Mutating a nanobody against a Gfo/Idh/MocA family protein

The target is a Gfo/Idh/MocA family protein from Tetragenococcus koreensis: MRNYQWGIIGTGDIAHQFVSQFKNNQSSISGVAARNFEKTKAFAQEYSIPSAYETVEELLDNPEIDMVYVAVPNNIHHYYITKSLQKGKHVLCGMCQIF

The starting binder is a nanobody, numbered sequentially along its chain: EVQLQASGGGLVQPGGSLRLSCAASGISLRFVNVSWYRQAPGKQREVVATILGIDYKVYQDSVEGRFTISRDMAKNTVYLQMNSLKPEDTAVYFCNAMTFSSTFRSYWGQGTQVTVSS

In silico complex, binder last:
């Protein structure tokens, strides 16, 4: 039985809401990446996430990450959703409400 | 038992159109992510189009403007409308549904062959 590994893209309020409420016996949050590496490291430390990546591409290149939560603003989330899907990740998007 | 049935493939000439269907039983496609993937001989499986959330649609660059993904909740079916088909679109097409409700589950349909040649 394989435990799904989540990567978090973004460190804003939506990311905090997702991670702080995360409860699932079949998955873990194993990494986080965002544009500001200092904020990324602080986020990982706050939530005991094992890895803070310097770039989103570095996170997406990790074959052990199965799923990503895209927690960036609407004006840039399309790029990250697309790249995540291209790298074979399952994607959940916290801001994908469309009217 | 969850089943996804992909259908609608066939042989068409370049510039032609096909509509693929992914019909589901055992789960509702209302609140799941549905993706169309394709795999050409000797190549890795690649995502072509995905519908997330209520109606957020993402396409691979090579098909954007030509393919349209849609969801019909009355028929519990997701479609891929493929227009302006090119020989490089030749592949076996698969649908995938990813649930996020009580468990994280990935379901795959059997593939349907699309062949674009003159």
């Amino acid at each position: 039985m394989r435990n799904y590994q989540w990567g978090i893209i973004g460190t804003g309020d939506i990311a905090h809401q997702f991670v702080s409420q995360f409860k699932n016996n079949q998955s873990s949050i194993s990494g986080v990446a965002a544009r500001n590496f200092e904020k990324t490291k602080a986020f990982a430390q706050e939530y005991s996430i094992p890895s803070a990546y310097e770039t989103v591409e570095e996170l997406l290149d990790n074959p052990e990450i199965d799923m990503v939560y895209v927690a960036v603003p609407n004006n840039i989330h399309h790029y990250y959703i697309t790249k995540s899907l291209q790298k074979g990740k399952h994607v959940l998007c916290g801001m994908c409400q469309i009217f | 038992e969850v089943q996804l049935q992909a259908s609608g493939g066939g042989l068409v000439q370049p510039g032609g159109s096909l509509r693929l269907s992914c019909a589901a039983s055992g789960i509702s496609l209302r609140f799941v992510n549905v993706s169309w993937y394709r795999q050409a001989p000797g190549k890795q499986r690649e995502v072509v189009a995905t519908i997330l959330g209520i109606d957020y649609k993402v396409y691979q660059d090579s098909v954007e403007g030509r393919f349209t993904i849609s969801r019909d909740m009355a028929k519990n079916t997701v479609y891929l409308q493929m227009n302006s088909l090119k020989p490089e679109d030749t592949a076996v097409y698969f649908c995938n549904a990813m649930t996020f409700s009580s468990t994280f589950r990935s379901y795959w349909g059997q593939g349907t062959q699309v062949t674009v040649s003159s």

All structures and outcomes here are computed predictions about the interface, not measurements.

1. If the starting design, the first parent, acquires F104N+S106T, which way does binding move? Downward, most likely. In the parent's CDR3, F104 rests against target W6, N24 and M67, while S106 grazes target Y4 and H90. The variant cannot be placed reliably on the target. Small, polar asparagine may be a poor partner for tryptophan and methionine, though its effect cannot be separated from that of S106T. The parent stays.

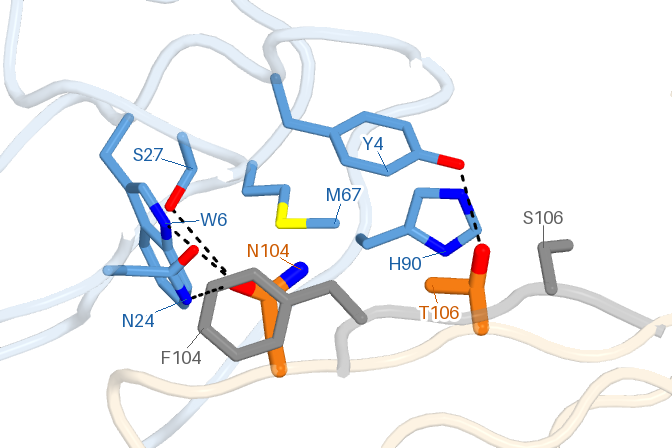
F104N+S106T near target Y4, W6, N24, M67 and H90, with old side chains gray, new ones orange and target residues blue. Only one of the repeated predictions is pictured each time, with dashes for its possible hydrogen bonds; the text follows the consensus of the predictions, so the two can differ.

2. I only have budget for variants that improve binding. Does N33D+Y56F qualify? It doesn't; predicted binding goes down. N33 in CDR1 hydrogen-bonds to the backbone of target V91. Y56 in CDR2 lies against target H77, I81 and C96 and hydrogen-bonds to H78. The variant's position is uncertain, but losing both the asparagine amide and the tyrosine hydroxyl could remove these bonds. Neither mutation is kept.

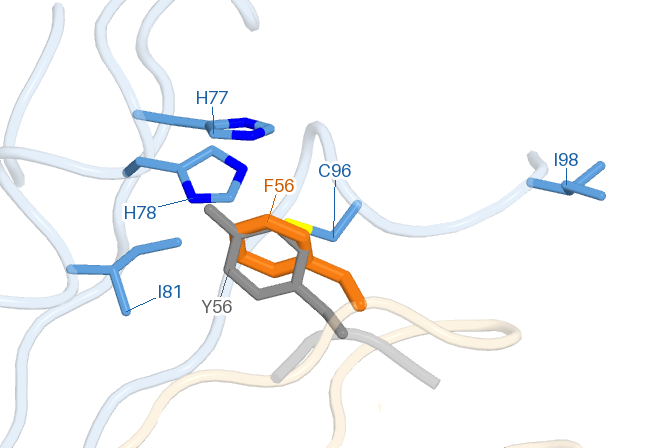
Y56F beside target H77, H78, I81 and C96.

3. Is Y56H+V58Y tolerated without loss of affinity? No, affinity is predicted to fall. Both CDR2 positions face a target helix, with V58 meeting its H78, T82 and L85. No dependable bound structure emerges. Histidine may fall short of the contacts Y56 makes, or tyrosine may crowd the space that valine fills. The parent stands.

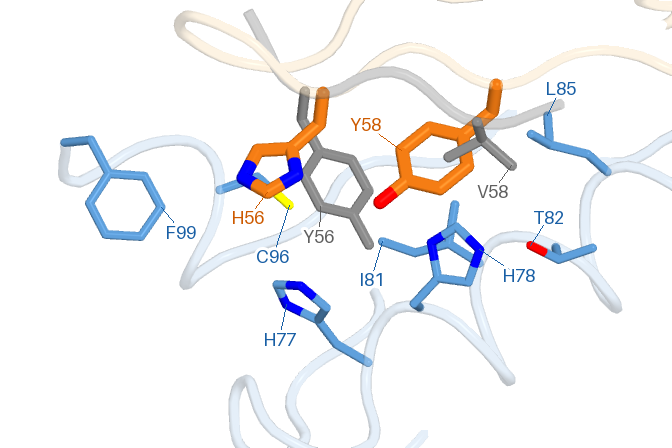
Y56H+V58Y with target H77, H78, I81, T82 and L85.

4. Is it true, as my colleague thinks, that T50D+V58I binds more poorly than the parent? Yes, far more poorly in the prediction. T50 and V58 in CDR2 both lean on target L85. Aspartate would put a charge against that hydrophobic side chain, and isoleucine would add bulk nearby. Either could hurt, although the variant has no trustworthy placement to show it. Both are dropped.

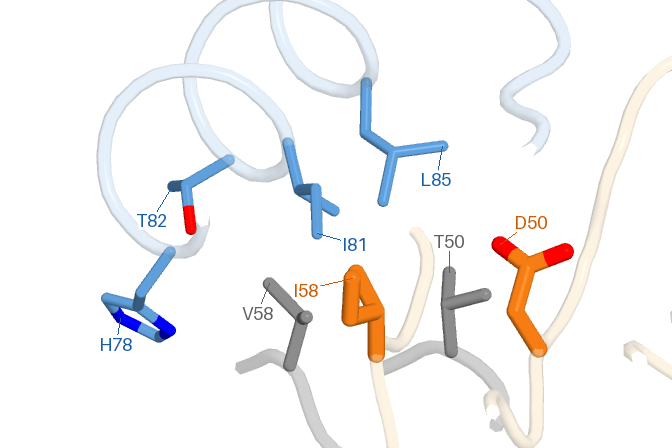
T50D+V58I facing target H78, I81, T82 and L85.

5. Suppose the parent acquires Y56N+T103K: where does binding go? Most likely down. T103 in CDR3 has no lasting target contact, whereas Y56 supplies both ring contacts and a hydrogen bond. Loss of the ring is therefore the more plausible cause, but the mutations come together and the new binding geometry is unresolved. The parent is unchanged.

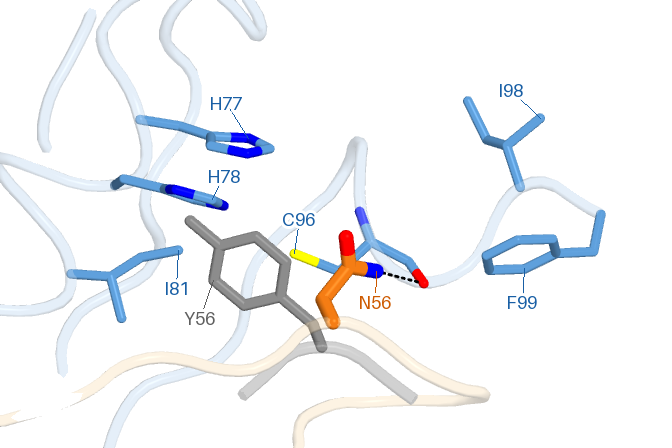
Y56N near target H77, H78, I81 and C96.

6. On a budget reserved for improvements, does D55N+F104V qualify? It doesn't; predicted binding is about flat, so the parent stays. CDR2 position 55 makes no steady contact either way. V104 keeps target M67 and meets Y4 instead of W6 and N24. This suggests that, in this parent, a smaller hydrophobic side chain can stand in for the ring.

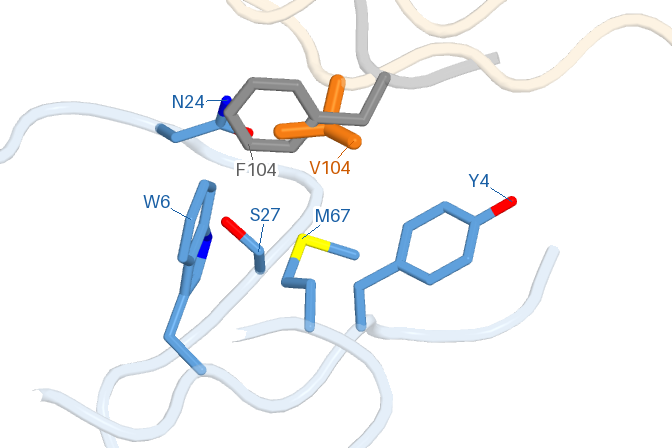
F104V among target Y4, W6, N24 and M67.

7. Can the parent take N33F+S106G without losing affinity? No, a large loss is predicted. Phenylalanine is bulky and cannot reproduce the side-chain hydrogen bond from N33 to the target V91 backbone. Glycine removes the side chain that skims target Y4 and H90 and may loosen CDR3. These remain possible reasons only, since the variant finds no convincing fit. It is set aside.

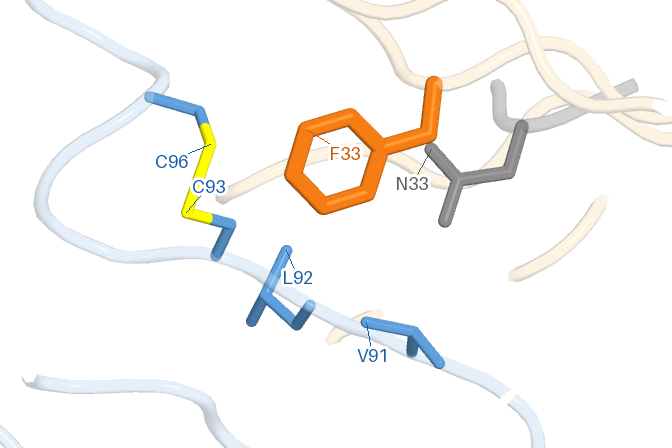
N33F beside target V91, L92, C93 and C96.

8. My colleague expects R105E+S106V to bind more poorly than the parent. Do you agree? No, it is predicted to bind far more strongly, and it becomes the parent. In CDR3, R105 has no steady partner, while E105 brushes target Y4 and Q26. V106 settles against target Y4 and H90, which serine only grazes, and its nonpolar branches plausibly suit those rings better. Elsewhere, binder F31 and F100 gain target F99, and binder M98 trades target H90 for L92. Binder L52 loses target V91, and binder F100 loses target W6. The credit belongs to the pair.

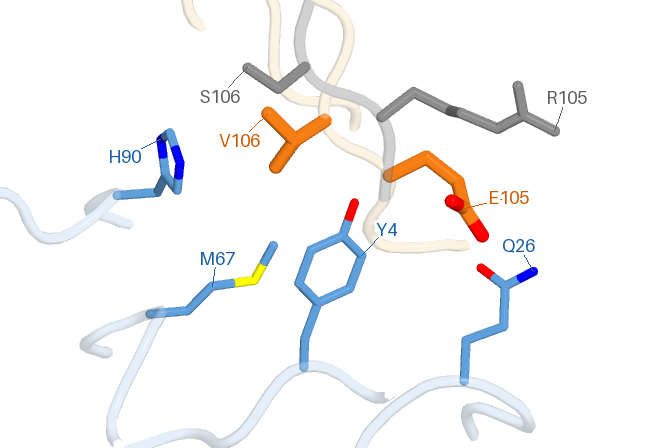
R105E+S106V with target Y4, Q26, M67 and H90.

9. If this parent acquires E105N+V106F, which direction does binding take? Sharply downward, most likely. Asparagine removes the charge near target Y4 and Q26, and phenylalanine may be too large for valine's place against target Y4 and H90. Without a reliable complex, the new contacts are unknown. E105 and V106 stay.

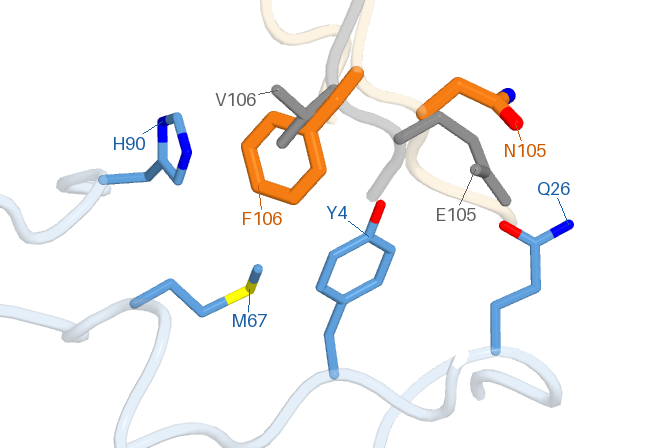
E105N+V106F near target Y4, Q26, M67 and H90.

10. I can pay only for stronger binders. Does F100L+V106M make the cut? It doesn't; predicted binding drops steeply. F100 in CDR3 presses against target L92 and F99, but leucine retains only a faint touch on L92. M106 keeps target Y4 and H90 and adds M67. Binder Y37 gains contact and a hydrogen bond with target H90, while binder V58 loses target H78. The missing ring may outweigh the gains, or flexible methionine may carry its own cost. The parent remains.

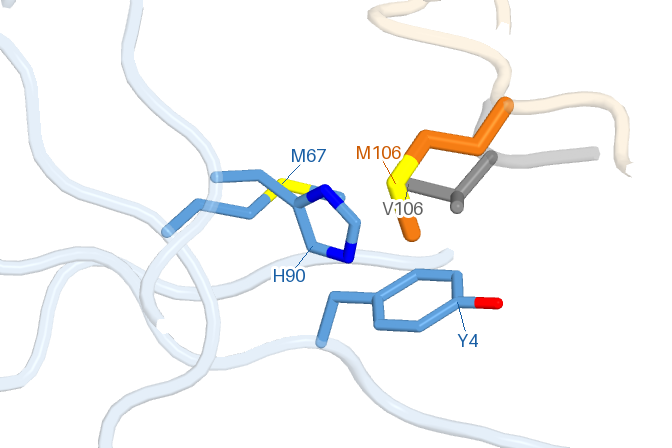
V106M beside target Y4, M67 and H90.

11. Is G53S+M98F tolerated with affinity intact? Yes, and predicted affinity even improves, making this the new parent. In CDR3, M98 contacts target M67 and L92, whereas F98 reaches W6, M67, H90 and V91. A broad, rigid ring seems well suited to these strand residues. CDR2 position 53 shifts a light touch from target C96 to Q97. In the framework, Y37 gains a hydrogen bond to the target G88 backbone, and V47 moves from target L85 to Q86 and G88. Binder L52 and Y56 lose target I81 and C96, respectively. Neither mutation is tested alone.

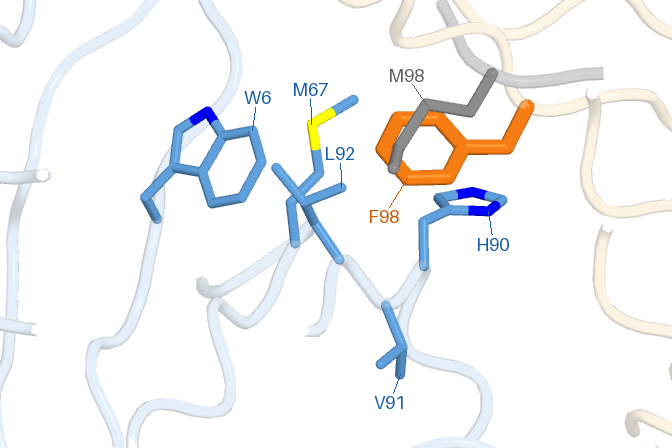
M98F among target W6, M67, H90, V91 and L92.

12. Does S53K+E105D weaken binding, as my colleague suspects? No, predicted binding is comparable. K53 gives up serine's slight contact with target Q97, and the shorter D105 still skims target Y4 but no longer Q26. Binder Y56 picks up target F99. The light contacts that vanish appear to matter little, and the parent is retained.

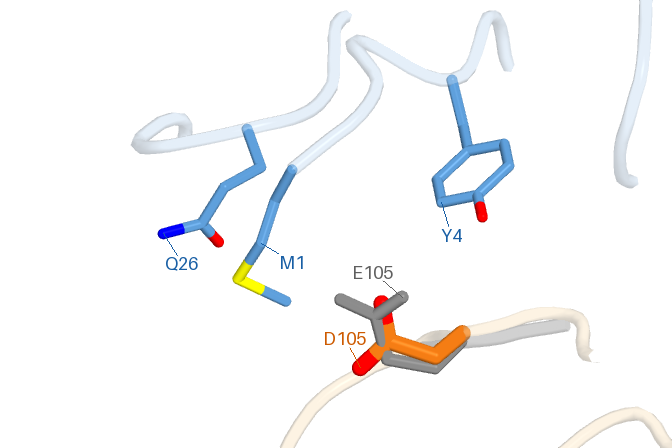
E105D near target M1, Y4 and Q26.

13. Were the parent to acquire L52M+I54D, how would binding move? Upward, most likely, and both CDR2 mutations are carried forward. L52 meets target L85, while M52 spans I81 and L85, perhaps because its longer, flexible chain follows the helix surface. D54 only brushes target C96, which I54 contacts firmly. The pair therefore comes out ahead despite that reduced contact.

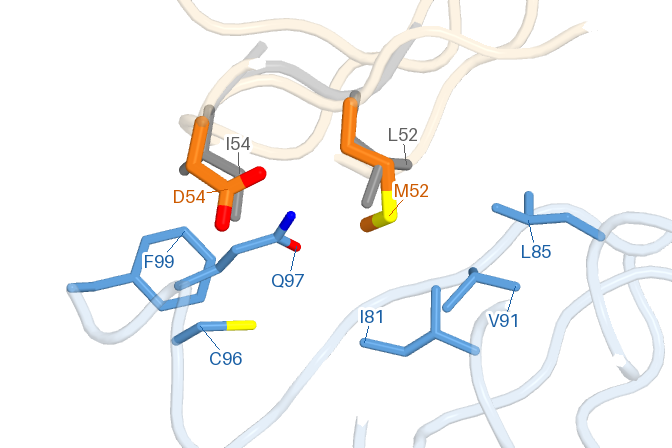
L52M+I54D with target I81, L85, V91 and C96.

14. With funds only for better binding, does N96D+F98I qualify? It doesn't; computed binding falls a long way. CDR3 position 96 grazes target H90 before and after. I98 holds target M67 and H90 but loses V91. Binder Y37 loses its hydrogen bond to target G88, although the backbone of binder T103 gains one to target N24. Isoleucine may cover the strands less well than a ring, and the new charge may also cost something. Neither is kept.

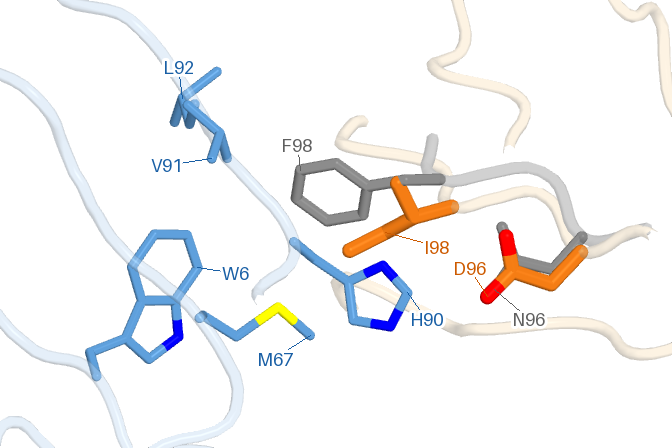
N96D+F98I facing target W6, M67, H90 and V91.

15. Does affinity survive F98L+V106D? No, the predicted loss is large, and the parent stays. L98 keeps target M67 and H90 but loses V91, and binder Y37 again loses its bond to target G88. D106 retains valine's backbone hydrogen bond to target Y4 and its contact with H90, but no longer rests against Y4. It adds a salt bridge to target R2 and hydrogen bonds to Y4 and H90, while binder F31 gains target I98. New polar bonds may fail to repay the lost hydrophobic contact and the cost of stripping water from aspartate.

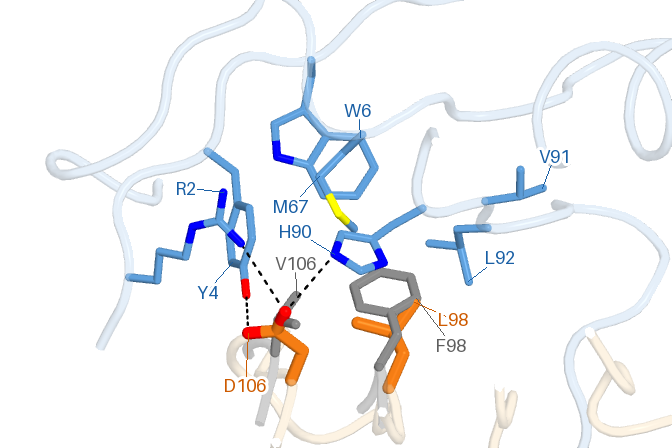
F98L+V106D among target R2, Y4, M67, H90 and V91.

16. My colleague thinks T99D+T103G binds more poorly than the parent. Is that so? No, it is predicted to bind more strongly, and it becomes the parent. Neither CDR3 position has a steady target contact before or after, so contacts do not explain the gain. A change in loop shape or overall charge is conceivable.

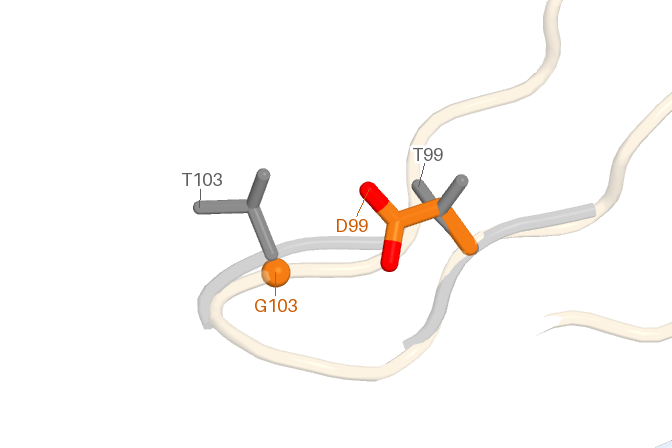
T99D+T103G, with no target residue close enough to be drawn.

17. If D54Y+F104L enters the parent, which way does binding shift? Far downward, most likely. Y54 makes fuller contact with target C96 than aspartate does. However, F104 covers target W6, M67 and L92, while L104 keeps only W6, and binder F98 loses its own contact with W6. Thinning this hydrophobic cluster may be costly. Still, an earlier parent tolerates valine at 104, so the surrounding sequence or Y54 may matter too. Both mutations are dropped.

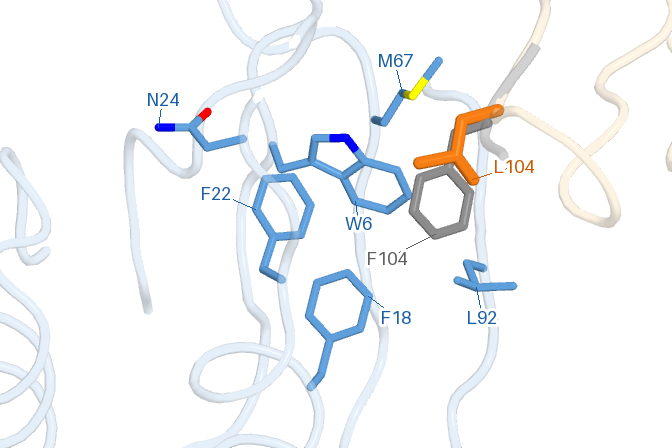
F104L near target W6, F18, F22, M67 and L92.

18. My budget covers only gains in binding. Does T50A+V58I earn a place? It doesn't; predicted binding is far weaker, and the parent stands. Position 50 still meets target L85, and position 58 still meets target T82 and L85. The losses lie in the binder's framework: V47 leaves target G88, and Q60 and D61 lose hydrogen bonds to target Q86. Changing side-chain sizes against the helix may shift how the neighboring framework sits.

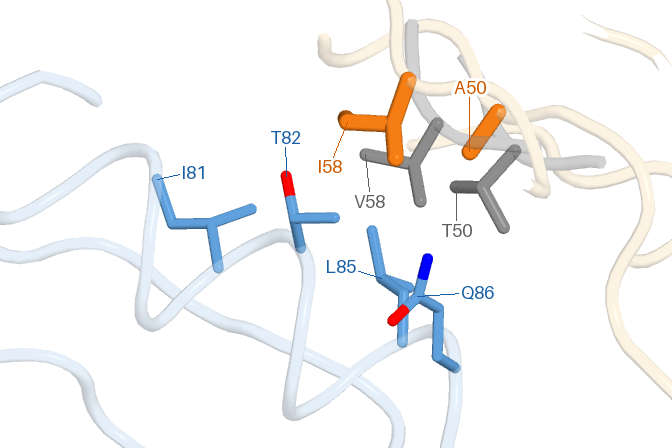
T50A+V58I beside target I81, T82, L85 and Q86.

The best design comes from trial 16 and carries L52M+G53S+I54D+M98F+T99D+T103G+R105E+S106V. It is predicted to bind far better than the start, and its interface is modelled with confidence: EVQLQASGGGLVQPGGSLRLSCAASGISLRFVNVSWYRQAPGKQREVVATIMSDDYKVYQDSVEGRFTISRDMAKNTVYLQMNSLKPEDTAVYFCNAFDFSSGFEVYWGQGTQVTVSS

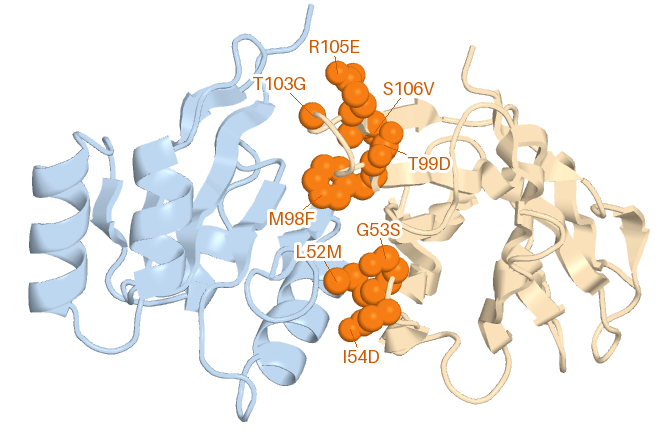
The whole final complex, with the target pale blue, the binder pale orange and side chains that differ from the start as orange spheres.

The predictions favor a binder that covers the target's strands with hydrophobic CDR3 side chains. F98 lies over target W6, M67, H90 and V91, F100 over L92 and Q97, and F104 over W6, M67 and L92. A compact valine at binder 106 suits target Y4 and H90, with either acidic residue beside it at 105.

Along the target helix from H78 to Q86, they favor binder T50 and V58 at their original sizes, a flexible M52, and Y56, which ends up hydrogen-bonded to target T82. Binder V47 meets target Q86 and G88, and binder Y59, Q60 and D61 hydrogen-bond to Q86. A small, neutral amide at binder 33 bonds to target V91 and Q97. Binder S53 also bonds to Q97, though it appears replaceable.

Because the mutations come in pairs, the cautions are inferences. The predictions disfavor variants that replace binder N33 or Y56, put branched aliphatic residues at 98 or 100, enlarge 58 or 106, charge 50 or 106, or place asparagine or leucine at 104. Added hydrogen bonds do not by themselves signal better predicted binding when hydrophobic contacts are lost with them.